The target is a DUF721 domain-containing protein from the Patescibacteria group.

Target sequence: MIEIKDLLLNFRNILLTEDLKKDLIIKIIFSIAGIQLKREDVKIQNGVLYLSTKPIYKNEIFIKQKEILSNLKQELGKKSPIEIR

Starting binder sequence: SNEDVREMRKIHRIFRILFSLDTPEAIEVDSTMQAILEALENGTFTEEHMAAVQKAPRIFKAMQ

Here is the predicted structure of the unmutated complex.
């Protein structure tokens, strides 16, 4: 028998594929910093979010990184990156 | 439970961040999620809602 909790967790896991996870990160960064990234600008490895974009955009994102990481943690939970580089 | 409500609310919010409600499929999934959330909040969750939750992941995959 499948519990509601297990079904909802499966839901979340399907929604948070690697590509959709990148899309979520991109949308949250746009919401907070106003900077539009593409999937190719974003890599996630070992809990670290790597941004390949112009230095001026990275600087603006770094200024707001506390708020960005807080919002990412709220949405992604334990799978959230803990650091932006 | 309150934990189930929180999780469903999070799933619904993530869905709306990721998808525009501009296709019949997206609108149907959003409506289903809203109905499930309301049922969980009101304690009226039924076997029909359970079946809808089990169906929605297939629709998500089709939308990708």
């Amino acid at each position: 028998m499948i519990e509601i909790k297990d079904l909802l967790l499966n839901f979340r896991n399907i929604l948070l594929t690697e590509d959709l996870k990148k899309d979520l990160i991109i949308k949250i960064i746009f919401s907070i910093a106003g900077i539009q990234l593409k999937r190719e600008d974003v890599k996630i490895q070992n809990g670290v979010l790597y941004l390949s974009t112009k230095p001026i955009y990275k600087n603006e994102i770094f200024i707001k990184q506390k708020e960005i990481l807080s919002n990412l943690k709220q949405e992604l939970g334990k799978k959230s990156p803990i650091e932006i580089r | 439970s309150n934990e189930d409500v929180r999780e469903m609310r999070k799933i619904h919010r993530i869905f709306r961040i990721l998808f525009s409600l501009d296709t019949p499929e997206a609108i149907e999934v959003d409506s289903t999620m809203q109905a499930i959330l309301e049922a969980l909040e009101n304690g009226t969750f039924t076997e029909e809602h359970m079946a809808a939750v089990q169906k929605a992941p297939r629709i998500f995959k089709a939308m990708q």

Every structure and outcome I describe is a computed prediction, and none has been checked by experiment.

## Mutant 1: P57A

Let's begin in the binder's third helix with P57A, replacing a proline that rests on the target's F11 and I14. In our computational screen, binding is predicted to stay about the same. Alanine keeps only F11, so the contact with target I14 seems dispensable here. The starting design remains the running best.

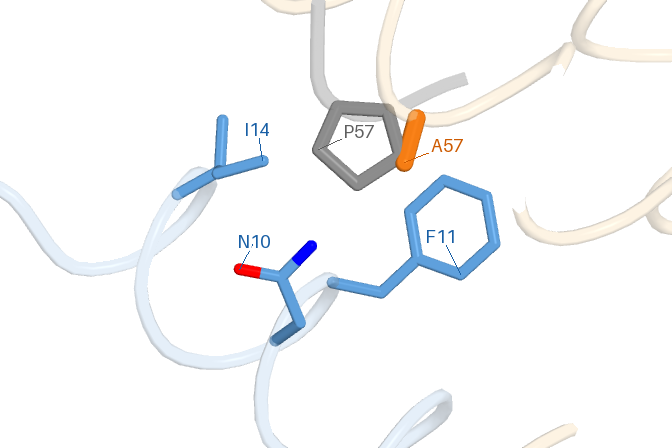
P57A, with the old side chain in gray, the new one in orange, and target residues N10, F11 and I14 in blue. Only one of the repeated predictions is pictured each time, with dashes for its possible hydrogen bonds; a bond that most other predictions lack is treated as absent in the text.

## Mutant 2: K61I

One turn along, K61I replaces a lysine lying against the target's I14. My read of the prediction is probably no real difference in affinity. Isoleucine touches the same residue, so perhaps lysine's hydrocarbon stem already does the job. We keep lysine.

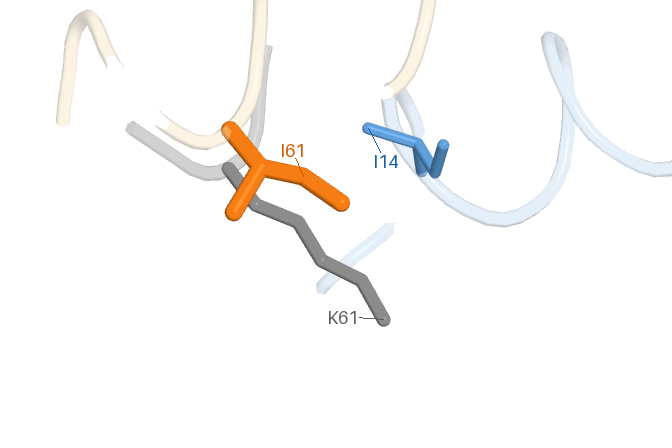
K61I beside the target's I14.

## Mutant 3: K10S

Over in the first helix, K10S replaces a lysine whose positive charge sits close to another, the target's R12. In this variant, the binder's modelled hold on the target is far stronger. Serine makes a hydrogen bond to R12, and I suspect that ending the repulsion matters most. This becomes the running best.

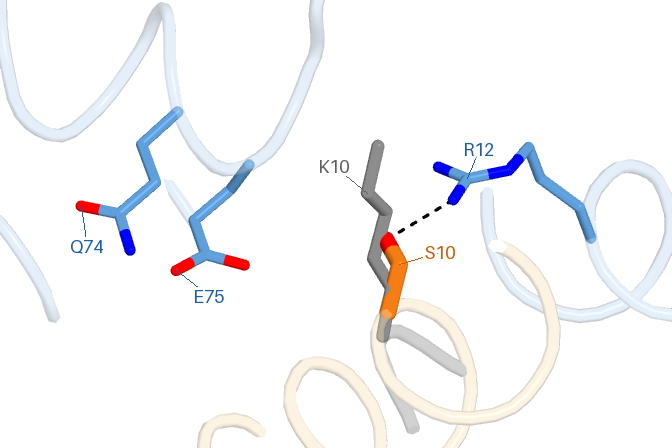
K10S with the target's R12, Q74 and E75.

## Mutant 4: F60L

Next comes F60L in the third helix, where phenylalanine covers the target's I14, L15 and L20. The sequence containing it is predicted to bind more tightly. Leucine meets the target's F11, I14 and L15, while binder Q64 picks up target L20 and binder K61 leaves target I14. The smaller side chain may settle more easily into this hydrophobic patch. We carry F60L forward.

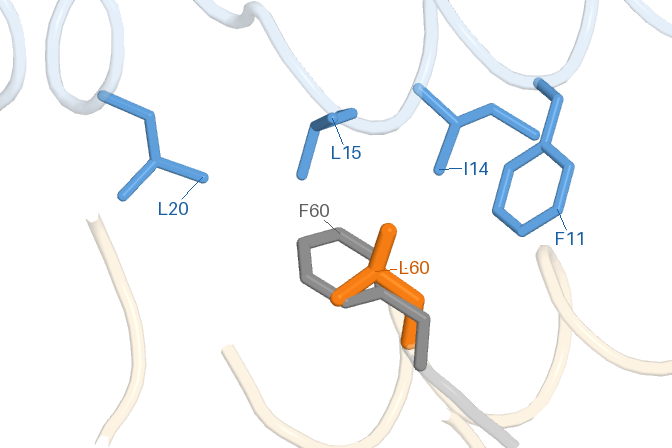
F60L among the target's F11, I14, L15 and L20.

## Mutant 5: I11Y and V53G

Now we have two replacements together. I11Y changes a first-helix residue touching the target's L8, F11 and R12, and V53G changes a third-helix residue touching its I4 and L7. Our screen predicts that the pair strengthens binding.

Tyrosine keeps isoleucine's partners and adds target L15, while glycine only grazes target L7 and F11. The binder's D4, M8 and L40 gain contacts with the target's L8, F11 and I4, respectively. Meanwhile, target R12 loses its salt bridge to binder E7 and its hydrogen bond to binder S10, and binder I14 leaves target L16. Growing one side chain while removing another may reseat the helices, but I can't credit either replacement alone. Both join the running best.

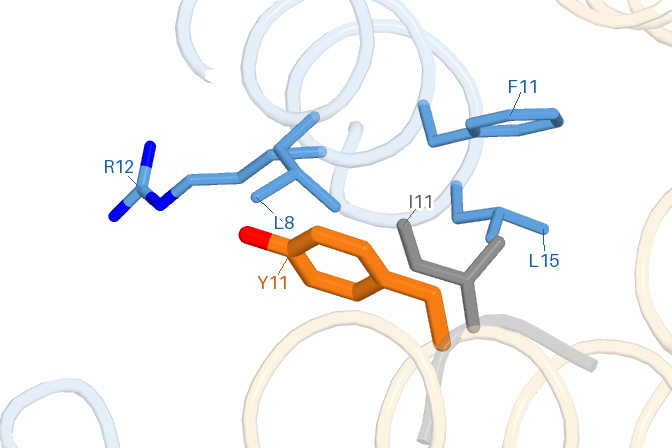
I11Y against the target's L8, F11, R12 and L15.

## Mutant 6: I14W

The binder's own I14, in the first helix, leans on the target's E75, and I14W puts a tryptophan there. My read is probably a large loss in computed affinity. Yet tryptophan reaches the target's L16, L24 and L76 and makes a hydrogen bond to the E75 backbone. Those contacts don't explain the loss, though the ring may be too bulky to sit comfortably. Isoleucine stays.

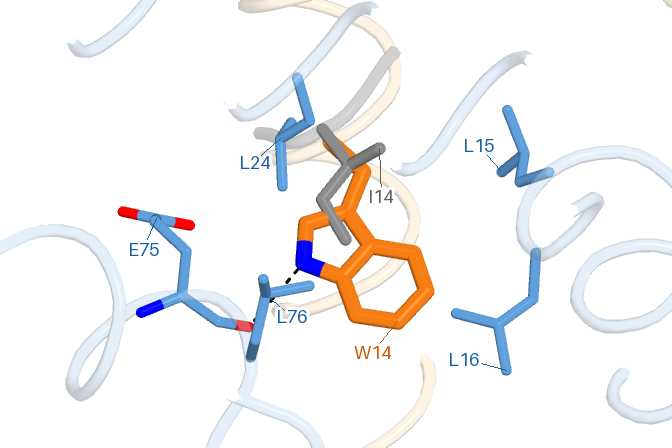
I14W with the target's L15, L16, L24, E75 and L76.

## Mutant 7: L18M

Further along that helix, L18M replaces a leucine nestled against the target's L20, D23 and L24. In this variant, the predicted hold is far weaker. Methionine keeps D23 and L24 but trades L20 for K27, and binder F15 loses target L15. A longer, flexible chain probably fits this spot less well than a compact, branched one, and we keep leucine.

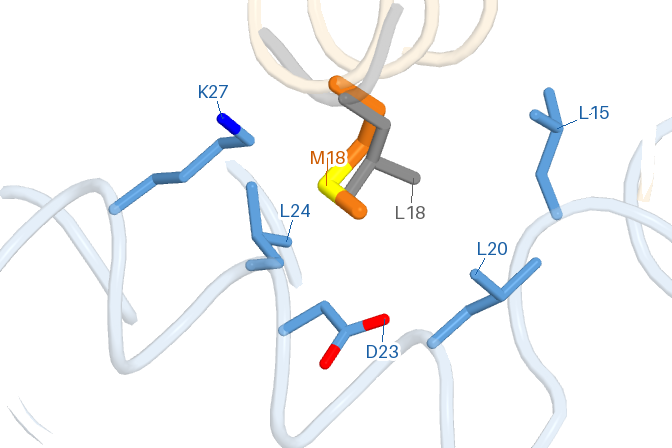
L18M near the target's L15, L20, D23, L24 and K27.

## Mutant 8: E7Y

E7Y replaces a first-helix glutamate that touches the target's L8. This sequence is expected to bind about as tightly as the running best. Tyrosine only brushes L8, and binder Y11 loses target L15. The ring apparently finds little to hold, and it isn't carried forward.

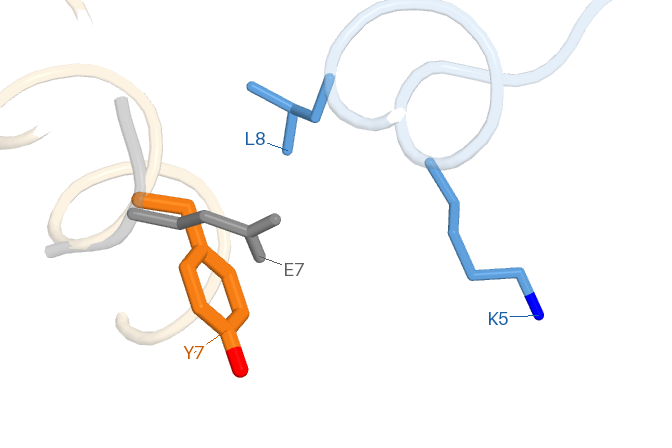
E7Y beside the target's K5 and L8.

## Mutant 9: I17V

I17V trims one carbon from a first-helix isoleucine that meets the target's L24, K27 and E75. In our screen, it is predicted to weaken binding. Valine retains L24 and K27, but both it and binder I14 lose touch with target E75. Isoleucine's extra reach seems to support this edge of the interface, and it stays.

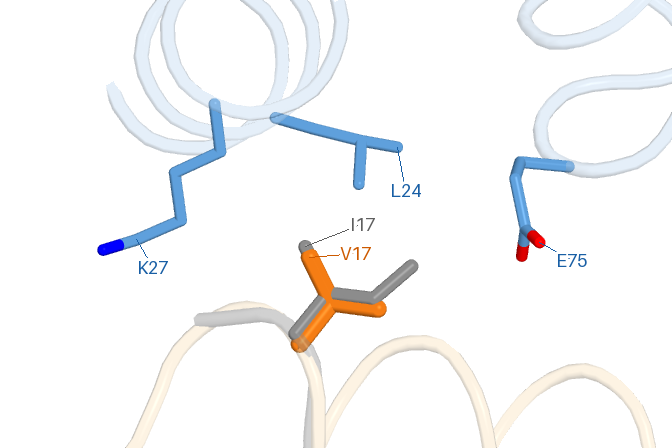
I17V facing the target's L24, K27 and E75.

## Mutant 10: L18V

With L18V, we return to the binder leucine on the target's L20, D23 and L24. I read the model as showing probably no real difference. Valine holds D23 and L24, binder F19 takes over target L20, and binder F15 loses target L15. A smaller branched side chain seems tolerable, perhaps because its neighbor fills in. The running best keeps leucine.

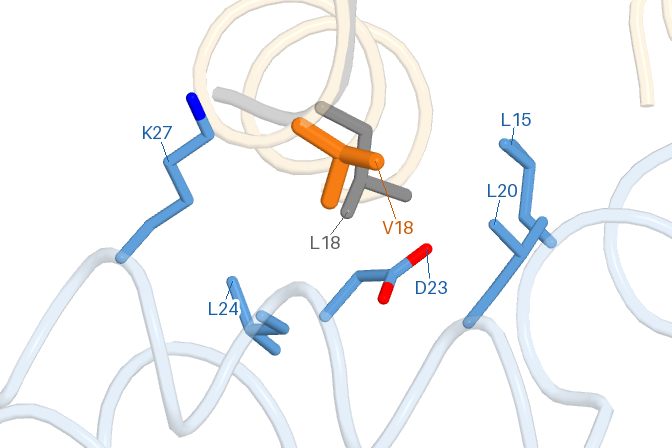
L18V with the target's L15, L20, D23, L24 and K27.

## Mutant 11: E7A and L18Q

Both of these are in the first helix. E7A removes the glutamate on target L8, and L18Q replaces the leucine on target L20, D23 and L24. The binder's computed hold is much weaker.

Alanine has no lasting contact, and glutamine merely skims the target's L15 and D19. Binder R13 loses its salt bridge to target E75, and binder I17 loses target K27. I suspect the polar amide suits leucine's largely hydrophobic seat poorly, although this pair can't isolate that. Neither replacement is kept.

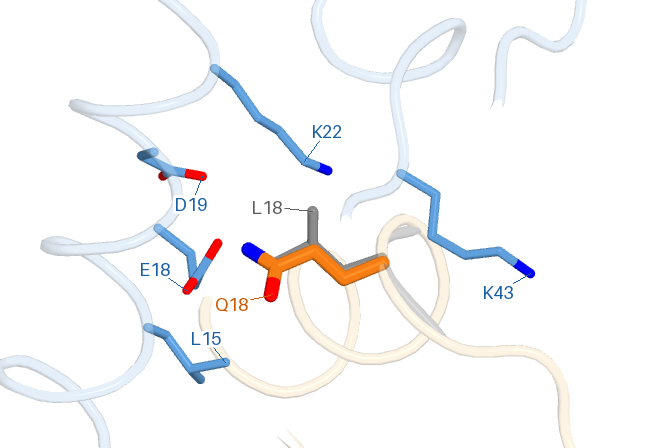
L18Q, with the old binder laid onto the new pose, near the target's L15, E18, D19, K22 and K43.

## Mutant 12: M50E and P57W

In the third helix, M50E replaces a methionine spanning the target's I2, E3, I4 and L7, and P57W replaces the proline now on its N10 and F11. The sequence containing both is predicted to bind more loosely.

Glutamate hardly reaches the target's I2, E3 and L7. Tryptophan lies on its N10, F11 and I14, with a hydrogen bond to the N10 backbone. Binder L60 replaces binder A56 against target F11, and binder Q64 gains target I14. Losing methionine's packing is a plausible cause, but tryptophan's bulk could contribute. We keep neither.

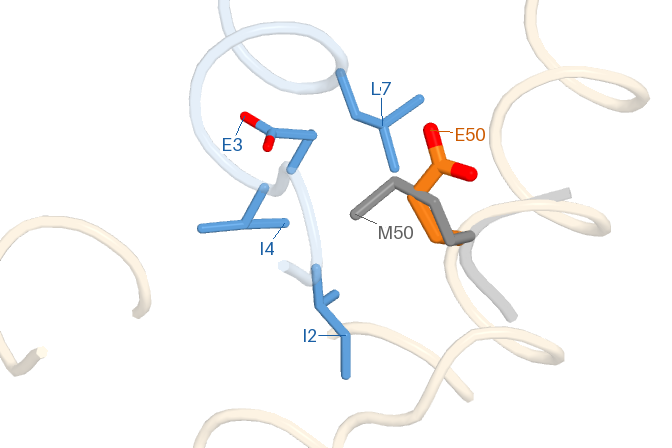
M50E beside the target's I2, E3, I4 and L7.

## Mutant 13: E7I and F45I

Here E7I changes the glutamate on target L8, and F45I changes a binder loop phenylalanine on target I4. Our screen predicts essentially unchanged binding. Each isoleucine keeps its predecessor's partner, which suggests that neither contact needs one exact shape. The running best stands.

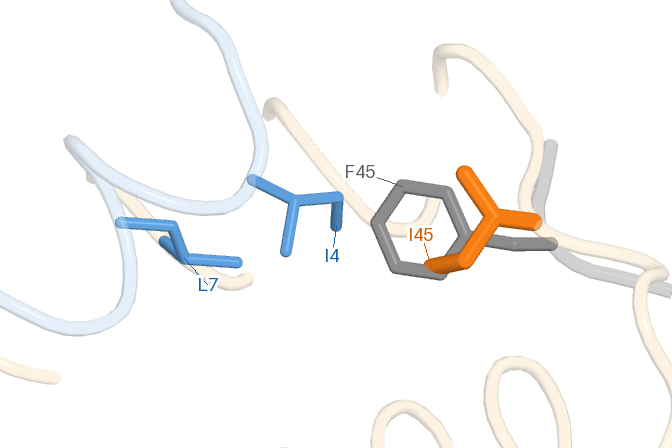
F45I near the target's I4 and L7.

## Mutant 14: P57Q

P57Q puts glutamine in place of the binder proline on the target's N10 and F11. My read is probably no real change in predicted affinity. Glutamine keeps both, adds target I14 and makes a hydrogen bond to the backbone of target L7. Binder I14 gains target L16, and target F11 exchanges binder A56 for L60. The added contacts bring no evident benefit, and proline stays.

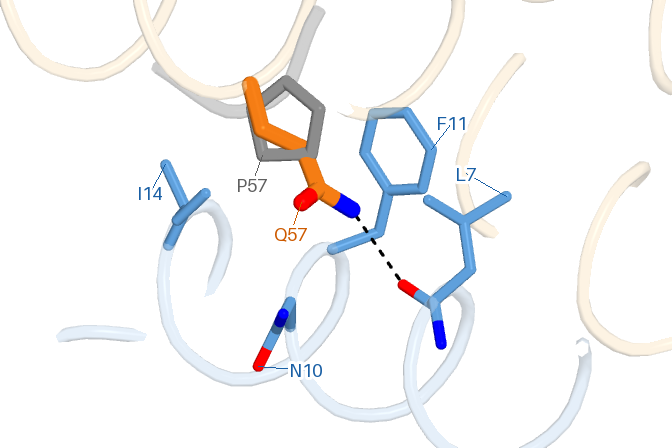
P57Q with the target's L7, N10, F11 and I14.

## Mutant 15: Q54E

Q54E adds a negative charge in the third helix, where glutamine touches the target's I2. In this variant, the modelled hold is about the same. Glutamate makes only glancing contact with I2, so this position probably contributes little. We stay with glutamine.

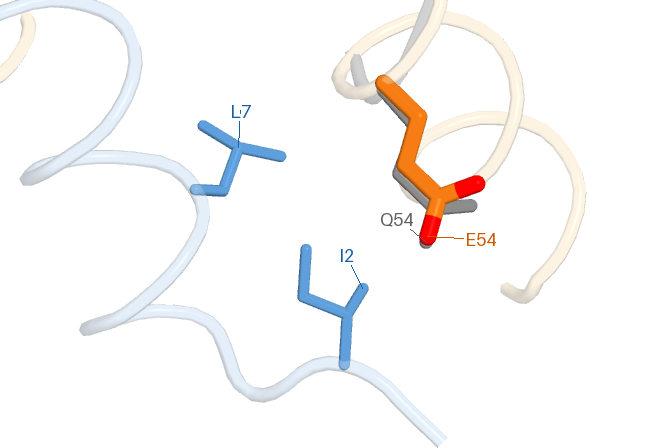
Q54E beside the target's I2 and L7.

## Mutant 16: L18P and F45V

L18P replaces the first-helix leucine on target L20, D23 and L24, while F45V shrinks the loop residue on target I4. This sequence is predicted to bind far more loosely. The model can't place the binder reliably, so I have no new contacts to describe. Proline lacks the backbone hydrogen a helix relies on, making it my suspect, though valine's share is unresolved. Both are set aside.

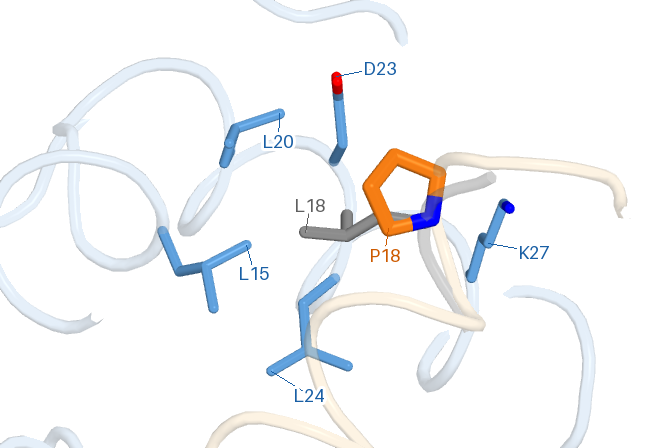
L18P with the target's L15, L20, D23, L24 and K27.

## Mutant 17: D4E and F45L

D4E lengthens a first-helix aspartate that touches the target's I4 and L8 and forms a salt bridge with its K5. Alongside it, F45L changes the loop residue on target I4. In our screen, the pair is predicted to leave binding much as it was. The salt bridge goes, but both positions keep their packing, which may be what counts here. Neither is adopted.

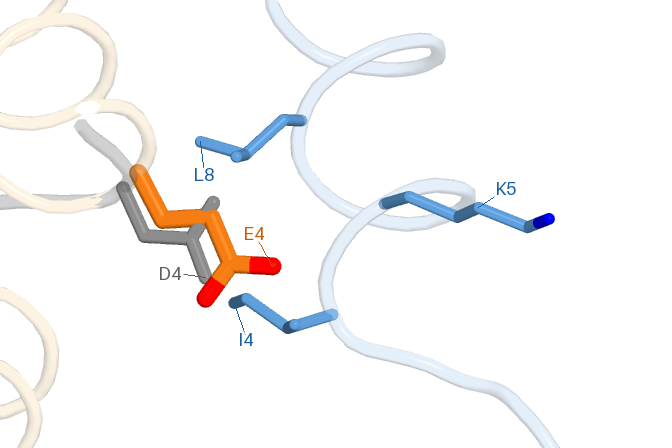
D4E near the target's I4, K5 and L8.

## Mutant 18: L18F

L18F brings an aromatic ring to where the binder's leucine meets target L20, D23 and L24. My read of the computation is probably a large loss in affinity.

Phenylalanine keeps those partners and adds target K27. Binder E3 gains a salt bridge to target K78 and binder Y11 reaches target L16, but the binder's I14 and I17 both lose target E75. I infer that the ring pushes the helix out of its preferred seat, so being hydrophobic isn't enough here. Leucine stays.

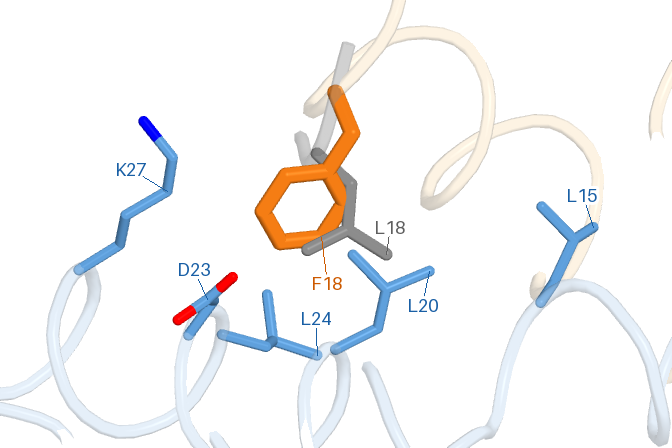
L18F among the target's L15, L20, D23, L24 and K27.

## Mutant 19: P57N

P57N swaps in asparagine for the third-helix proline on target N10 and F11. The binder's expected hold is about unchanged. Asparagine makes a hydrogen bond to target N10 and rests on target F11 and I14, while binder L60 again takes over from A56 on F11. This position appears tolerant, and we keep proline.

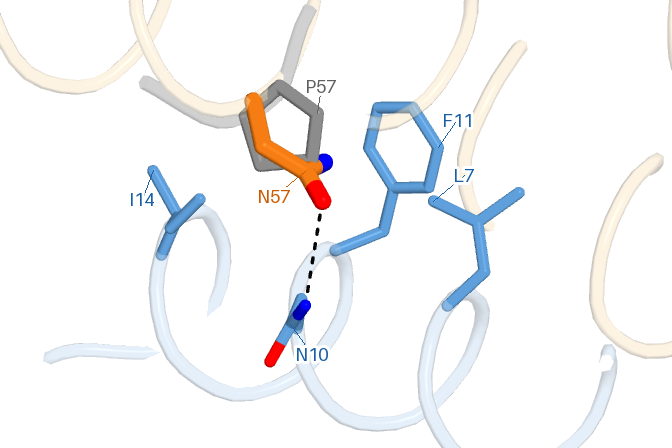
P57N with the target's L7, N10, F11 and I14.

## What this target wants

The best design overall carries K10S, I11Y, V53G and F60L. It is predicted to bind far better than the start, with a confidently modelled interface.

Final binder sequence: SNEDVREMRSYHRIFRILFSLDTPEAIEVDSTMQAILEALENGTFTEEHMAAGQKAPRILKAMQ

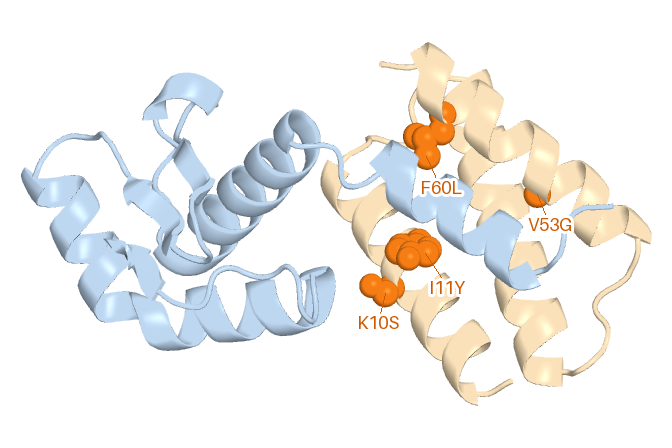
The final complex, with the target in pale blue, the binder in pale orange, and side chains that differ from the start as orange spheres.

So what do the predictions favor? They favor hydrophobic cover along the target's I4, L7, L8, F11, I14 and L15, supplied here by residues including the binder's M8, Y11, M50 and L60. Leucine is preferred to phenylalanine at binder position 60. Tyrosine at 11 and glycine at 53 are supported only as a pair, just as M50E and P57W are disfavored only as a pair. At binder position 10, near the target's R12, small neutral serine is strongly preferred to lysine.

The predictions are most demanding where the first helix meets the target's L20, L24 and E75, beside the salt bridge from binder R13. There they favor branched aliphatic side chains on the binder: isoleucine at 14 and 17, and leucine or valine at 18. They argue against tryptophan at 14, valine at 17, and methionine or phenylalanine at 18, and probably against glutamine or proline at 18 too.

Binder positions 4, 7, 45, 54, 57 and 61 accept some variation without predicted gain. Against this target, the predictions favor side chains of suitable size and charge, and extra contacts alone are a poor guide.